# Refining a nanobody against a stress-response A/B barrel protein

The target is a stress-response A/B barrel domain-containing protein from flowering plants (Mesangiospermae). The site of interest spans a helical stretch and a neighboring β-strand.

Target sequence: MEEGEVKHIVLAKFKESVSEEEIQESIKQYANLVNLVPSMKAFSWGKDLSKENMQQGFTHVFESTFESTQGVAEYVSHPSHVEYATLLLSQLDNVIVVDYKPTPVRL

Starting nanobody (VHH): QVQLVESGGGLVQPGGSLRLSCVASGFTSPSDYPTLMGWFRQAPGKEREGLSLIVVATGTATSYSDSVKGRFTISRDNAKNTVYLQMNSLKPEDTAVYYCVAIIRINRIDYLYWGQGTQVTVSS

Here is the predicted structure of the unmutated complex.
């Protein structure tokens, strides 16, 4: 078995000047990386719904799935990803990226 | 504090050249490092324009924006945590504040950093 699933989590704070329509177009381009980058297996996203005021200004969460840390490394250096990163970085005030392997919890 | 410091801007004649440098510094742990670096610019009254990014580990660079393709070259020196922008055949339209950008891994989490910018003015 390869080393197991890796989740690539991006927390984003879009600039106030970026319209909702521009954000949705950017998300479509982000999602399309699943078609362009072989190691990227899945993508989903959502807006923050928390009520605790602990989100530090981040408004959007993007989740991508890879089969291994090697897959993440191939994604990070892939030309299609780096081209998209140029757009995304132009739209953001802030970003945090975390990679992790889900650990099943037996209760 | 981790920061990005640009240098190499200034006034230059049309057709001239400049080389911008950006140093990532202020690391508190030897295990912290930049993963992605690159250059944006913003001309007066314009949106910030991405020029090129480079993956620090591999040296893979984006294509360049059409406005600078063939004239600008990004490169890196990992020993110095530095990215460069070689700008040739400069035009008045290249007048802008040039910003360094980086994704920097600190304690296994990646963060976005921007430099304060360096002014490039292309004028006779």

Residues are numbered sequentially along each chain, not by an antibody scheme. All structures and outcomes here come from computer prediction rather than experiment.

At the start, the nanobody's CDR2 residues Leu53, Val55, Thr62 and Ser63 meet the target's helical surface between Ser77 and Thr86, and framework Phe40 rests against target Leu89 and Ser90. CDR3 residues Ile109 to Leu112 run along the target strand from Val98 to Asn94. Each mutant is compared with the parent sequence, meaning the best design so far.

## T60I/D110P

This pair is predicted to be very harmful, and the mutant cannot be placed reliably on the target. In the parent sequence, Thr60 only grazes target Ser77, while Asp110 lies against target Val97 and shares a backbone hydrogen bond with it. Proline lacks an amide hydrogen and restricts the backbone, so it plausibly disrupts this strand pairing, although the two mutations are not tested separately.

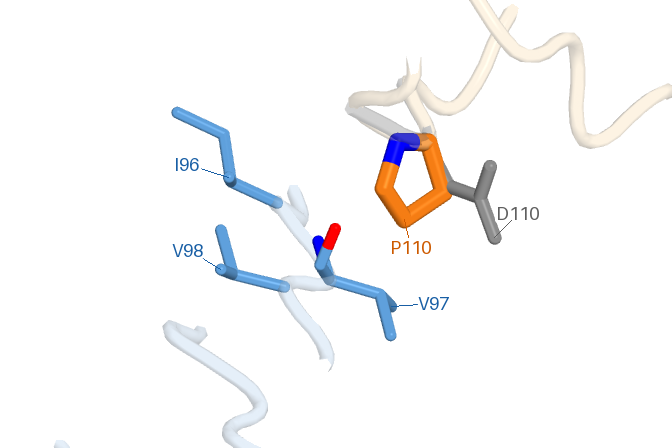
D110P laid onto the earlier pose beside target Ile96, Val97 and Val98, with the old side chain gray, the new one orange and target residues blue. Each close-up shows one of several predicted models, with close polar atoms joined by dashes; the text goes by what most predictions agree on, which may be fewer bonds.

## P30S/A61T/I109V

Predicted affinity increases, and this mutant becomes the parent sequence. Binder positions 30 in CDR1 and 61 in CDR2 make no stable target contact before or after. In CDR3, the smaller Val109 keeps isoleucine's hydrophobic contact with target Val98. These contacts do not explain the gain, and no single mutation can take the credit.

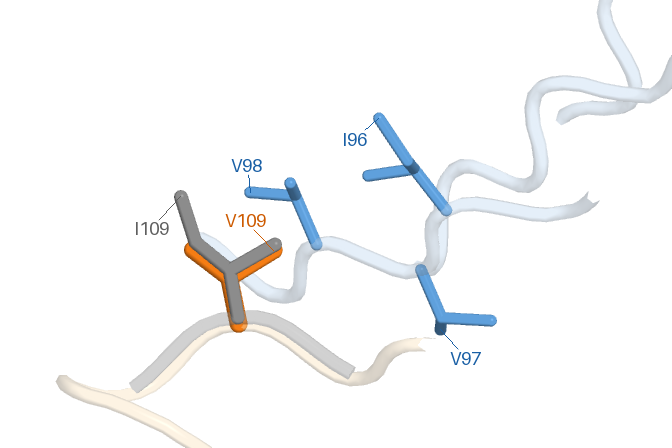
I109V beside target Ile96, Val97 and Val98.

## T62V

T62V is predicted to be harmful and is dropped. Valine resembles threonine in shape and still touches target Val82 and Glu83, but the neighboring binder residue Ser63 loses its hydrogen bonds to Glu83. Binder Tyr64 gains contacts with target Val82, Glu83 and Thr86, apparently without compensating. Even a conservative mutation can rearrange its neighbors' interactions.

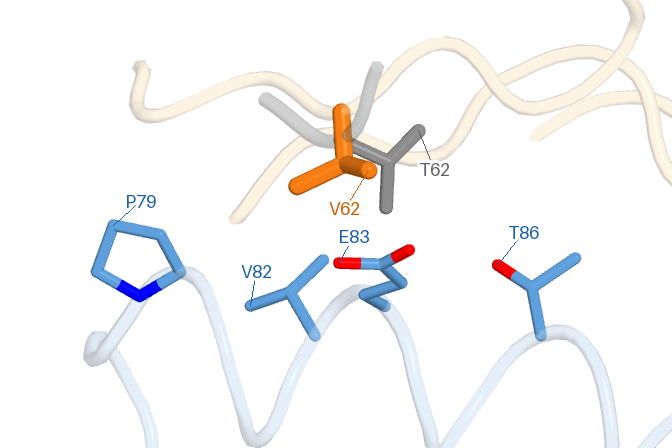
T62V with target Pro79, Val82, Glu83 and Thr86.

## R105L

Predicted affinity decreases sharply. In the parent sequence, CDR3 Arg105 forms a salt bridge with target Asp99, whereas the shorter, uncharged leucine finds no lasting contact. Losing that charge pair is the likely cause, and arginine stays.

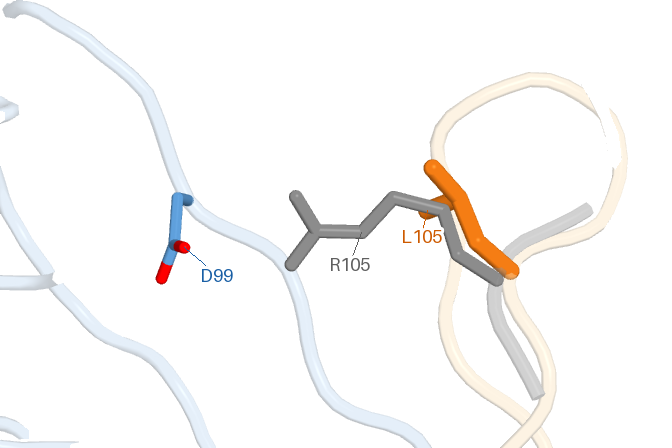
R105L and target Asp99.

## Y111W

Tryptophan at CDR3 position 111 is predicted to be harmful. Both aromatic side chains lie against target Ile96, so the contacts offer no clear explanation. The larger ring system gains no new partner, and tyrosine is retained.

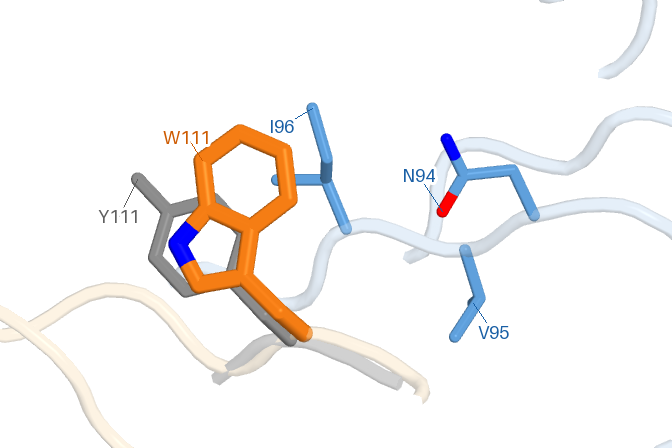
Y111W beside target Asn94, Val95 and Ile96.

## D110T

With D110T, predicted affinity decreases greatly. Binder Asp110 pairs with the backbone of target Val97, but the mutant has no dependable binding geometry. Threonine can make the same backbone bond and generally suits strands, so the aspartate side chain may contribute something that the contacts do not reveal.

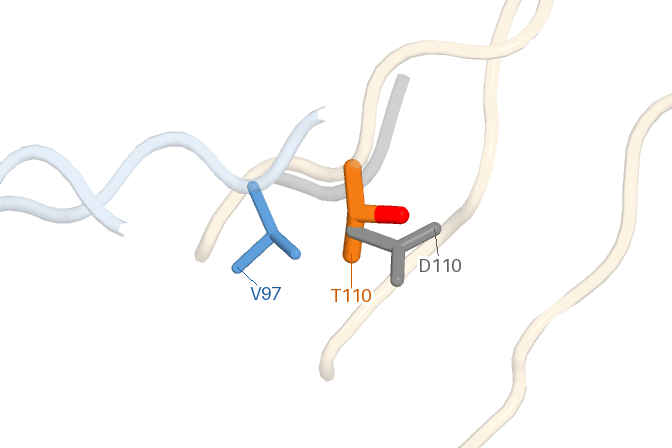
D110T next to target Val97.

## I103Y

This CDR3 mutation is predicted to be very harmful. Binder Ile103 only brushes target Leu89 and Val95, yet tyrosine leaves the complex without a trustworthy arrangement. A bulky ring may crowd this hydrophobic spot or alter the loop's shape. Light contact does not necessarily mean spare room.

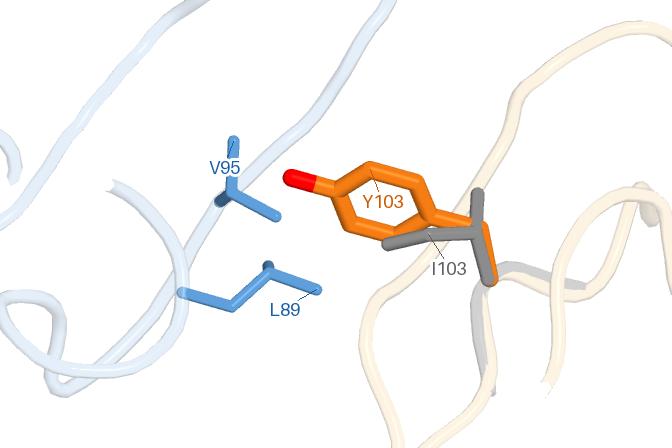
I103Y laid onto the earlier pose, near target Leu89 and Val95.

## D110L

Leucine at binder position 110 brings a large decrease in predicted affinity. A hydrophobic side chain might seem a good match for target Val97, which Asp110 touches and hydrogen bonds with, but the mutant's placement becomes uncertain. The parent sequence keeps its aspartate.

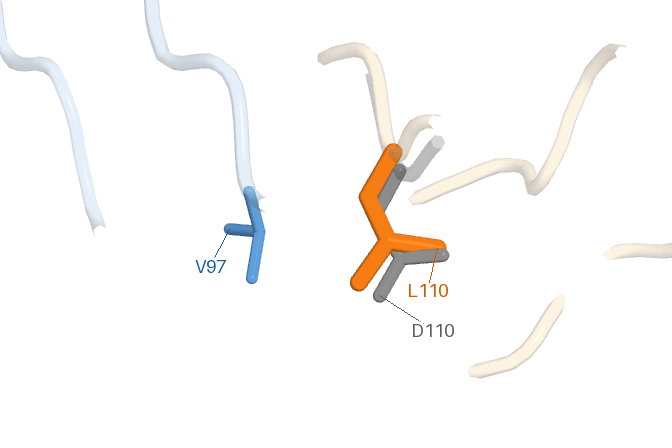
D110L next to target Val97.

## T62S/L112W

Together these mutations are predicted to be very harmful, and no reliable complex emerges. In the parent sequence, Thr62 touches target Val82 and Glu83, while Leu112 sits between helix and strand against target Leu89, Asn94 and Val95. Tryptophan may be too large for that junction, though the methyl group lost at position 62 could also matter.

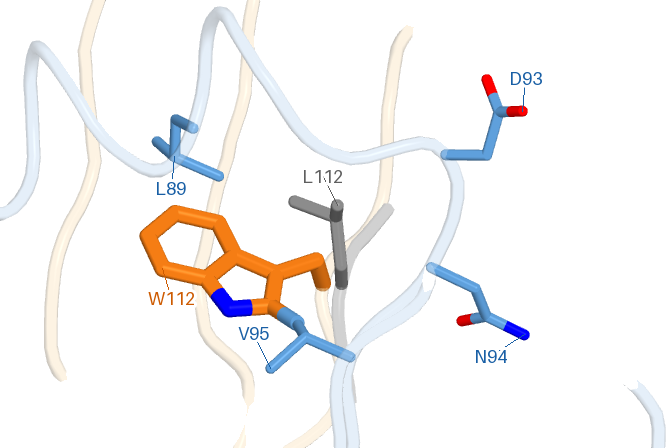
L112W among target Leu89, Asp93, Asn94 and Val95.

## V55T/T62Y/D110W

Predicted affinity decreases steeply for this mutant, whose position on the target is unresolved. Beforehand, binder Val55 contacts target Ser77, Thr62 contacts target Val82 and Glu83, and Asp110 pairs with target Val97. Large aromatic groups facing both helix and strand may be hard to accommodate, but the blame cannot be assigned to one mutation.

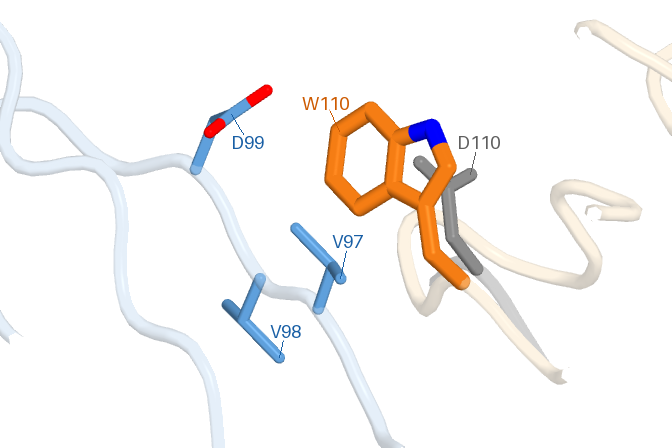
D110W laid onto the earlier pose, beside target Val97, Val98 and Asp99.

## T58P

T58P is predicted to be helpful and joins the parent sequence. In CDR2, Thr58 hardly reaches target Ser77, whereas proline's nonpolar ring settles against target Ala73 and Val76.

Nearby contacts change too. Binder Thr61, introduced earlier, now hydrogen bonds to the backbone of target Ser77 and touches Pro79 and Val82. Meanwhile, binder Thr62 leaves target Val82 and Glu83, and Ser63 loses its backbone hydrogen bond to Glu83. The gain may come from this repositioning of the loop as much as from proline's own contacts.

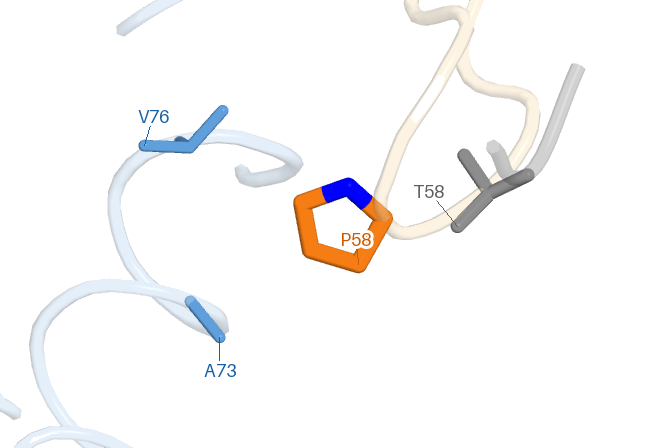
T58P near target Ala73 and Val76, with the old binder laid onto the new pose.

## T35V

Predicted affinity decreases, so Thr35 stays. Neither side chain at this CDR1 position holds a target contact, yet the nanobody shifts. Its Tyr33 gains contacts with target Val72, Ala73 and Val76, while its Pro58 loses Ala73 and Val76 and its Phe40 loses target Ser90. The effect is probably indirect, perhaps through the way position 35 supports the loops.

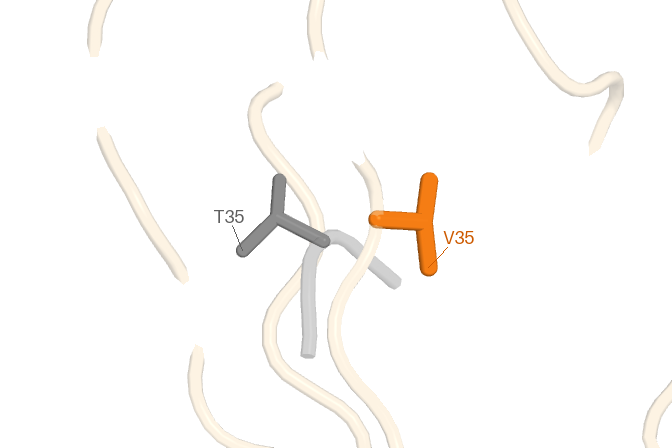
T35V, with no target residue close enough to be drawn.

## V56T/P58V

This CDR2 pair increases predicted affinity, and both mutations are carried forward. Binder position 56 has no persistent target contact in either form. Val58 only skims target Ala73 and Ser77, giving up proline's closer fit against Ala73 and Val76. The contacts do not account for the improvement, but they suggest that proline's own packing is dispensable.

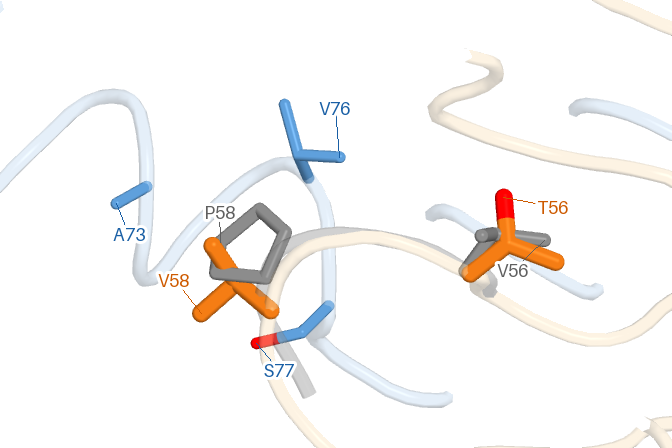
V56T/P58V with target Ala73, Val76 and Ser77.

## T61R

Arginine at binder position 61 is predicted to be very harmful. Like threonine, it hydrogen bonds to the backbone of target Ser77 and touches Pro79 and Val82, so the contacts leave the loss unexplained. One possibility is that a long, charged side chain is costly to confine where a compact one suffices.

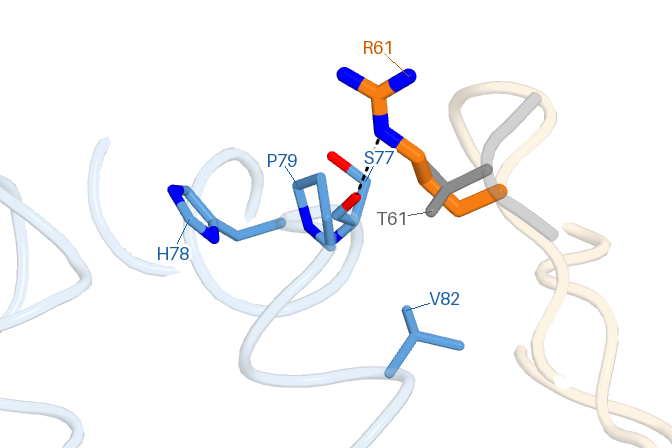
T61R beside target Ser77, His78, Pro79 and Val82.

## L53A/T61V

A large decrease in predicted affinity follows, with no convincing placement of the nanobody. Binder Leu53 normally covers target Val82, Ala85 and Thr86, and alanine removes most of that hydrophobic side chain. Valine at 61 keeps threonine's shape but lacks the hydroxyl that may bond to the backbone of target Ser77. Either loss, or both, could be responsible.

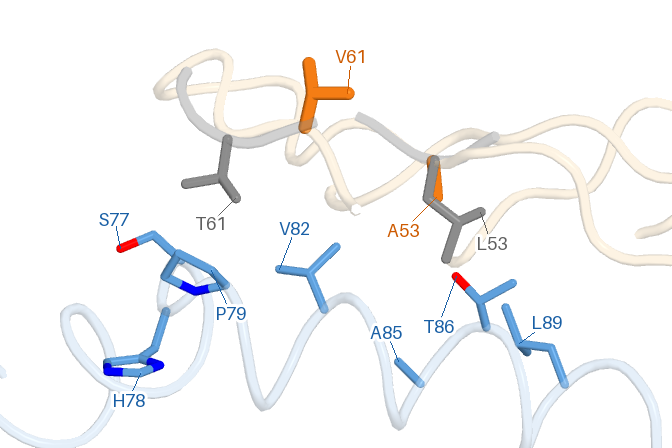
L53A/T61V with target residues including Ser77, Pro79, Val82, Ala85 and Thr86.

## V109I/D110V/Y111F

This CDR3 combination is predicted to be very harmful. Binder Val110 preserves the backbone pairing with target Val97, Phe111 still meets target Ile96, and Leu53 gains a contact with target Leu89. Ile109, however, loses target Val98 and only grazes Ile96 and Val97. Isoleucine does reach Val98 in the starting design, so the poorer fit may depend on the surrounding mutations.

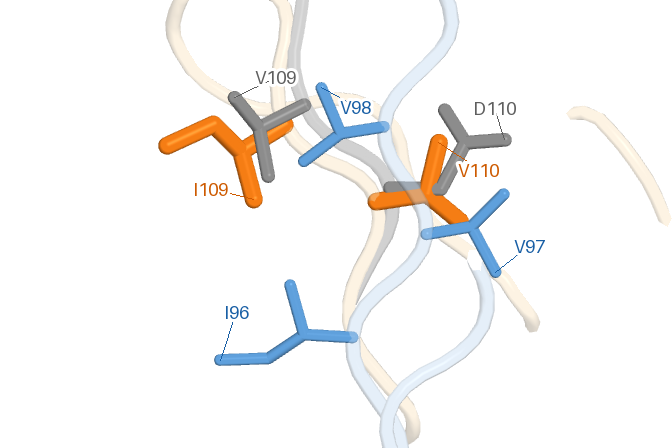
V109I/D110V along target Ile96, Val97 and Val98.

## D110L with Thr56 and Val58 present

On the current parent sequence, D110L again decreases predicted affinity, though less severely. This time leucine maintains the backbone hydrogen bond and contact with target Val97, while binder Leu53 trades target Val82 for Leu89. The revised CDR2 may help hold the complex together, illustrating how a mutation's cost can depend on its background. Aspartate is kept.

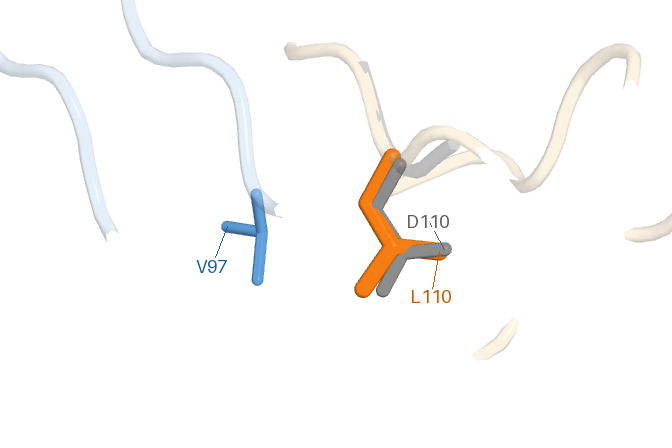
D110L beside target Val97.

## The resulting design

The best design is the V56T/P58V mutant, which differs from the start by P30S/V56T/T58V/A61T/I109V. Its predicted affinity is far higher than that of the starting nanobody, and its interface is modelled with confidence.

Final sequence: QVQLVESGGGLVQPGGSLRLSCVASGFTSSSDYPTLMGWFRQAPGKEREGLSLIVTAVGTTTSYSDSVKGRFTISRDNAKNTVYLQMNSLKPEDTAVYYCVAIIRINRVDYLYWGQGTQVTVSS

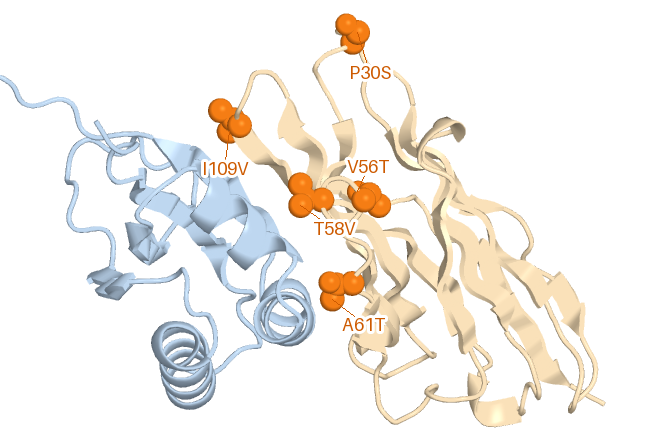
The whole final complex, with the target pale blue, the binder pale orange and side chains that differ from the start as orange spheres.

## What this target wants from a binder

Along the target strand, the predictions favor a CDR3 that pairs its backbone with Val97. Aspartate is preferred at binder position 110: every mutant replacing it fares worse, even when the pairing survives. Around it, binder Val109 and Tyr111 supply a compact hydrophobic group and an aromatic ring for target Val98 and Ile96. The aliphatic Leu112 fills the junction of helix and strand, and Arg105 offers a positive charge to target Asp99.

On the helical surface, the predictions favor hydrophobic cover from binder Phe40, Leu53 and Val55, with a small, polar Thr61 reaching the backbone of target Ser77. Binder Thr56 and Val58 are favored as a pair despite little direct contact.

They disfavor removing the charge at binder position 105, placing arginine at 61, or introducing larger aromatics at 103, 111 and possibly 112. Even the modest exchange of threonine for valine at 35 or 62 is predicted to cost affinity, perhaps by disturbing contacts elsewhere.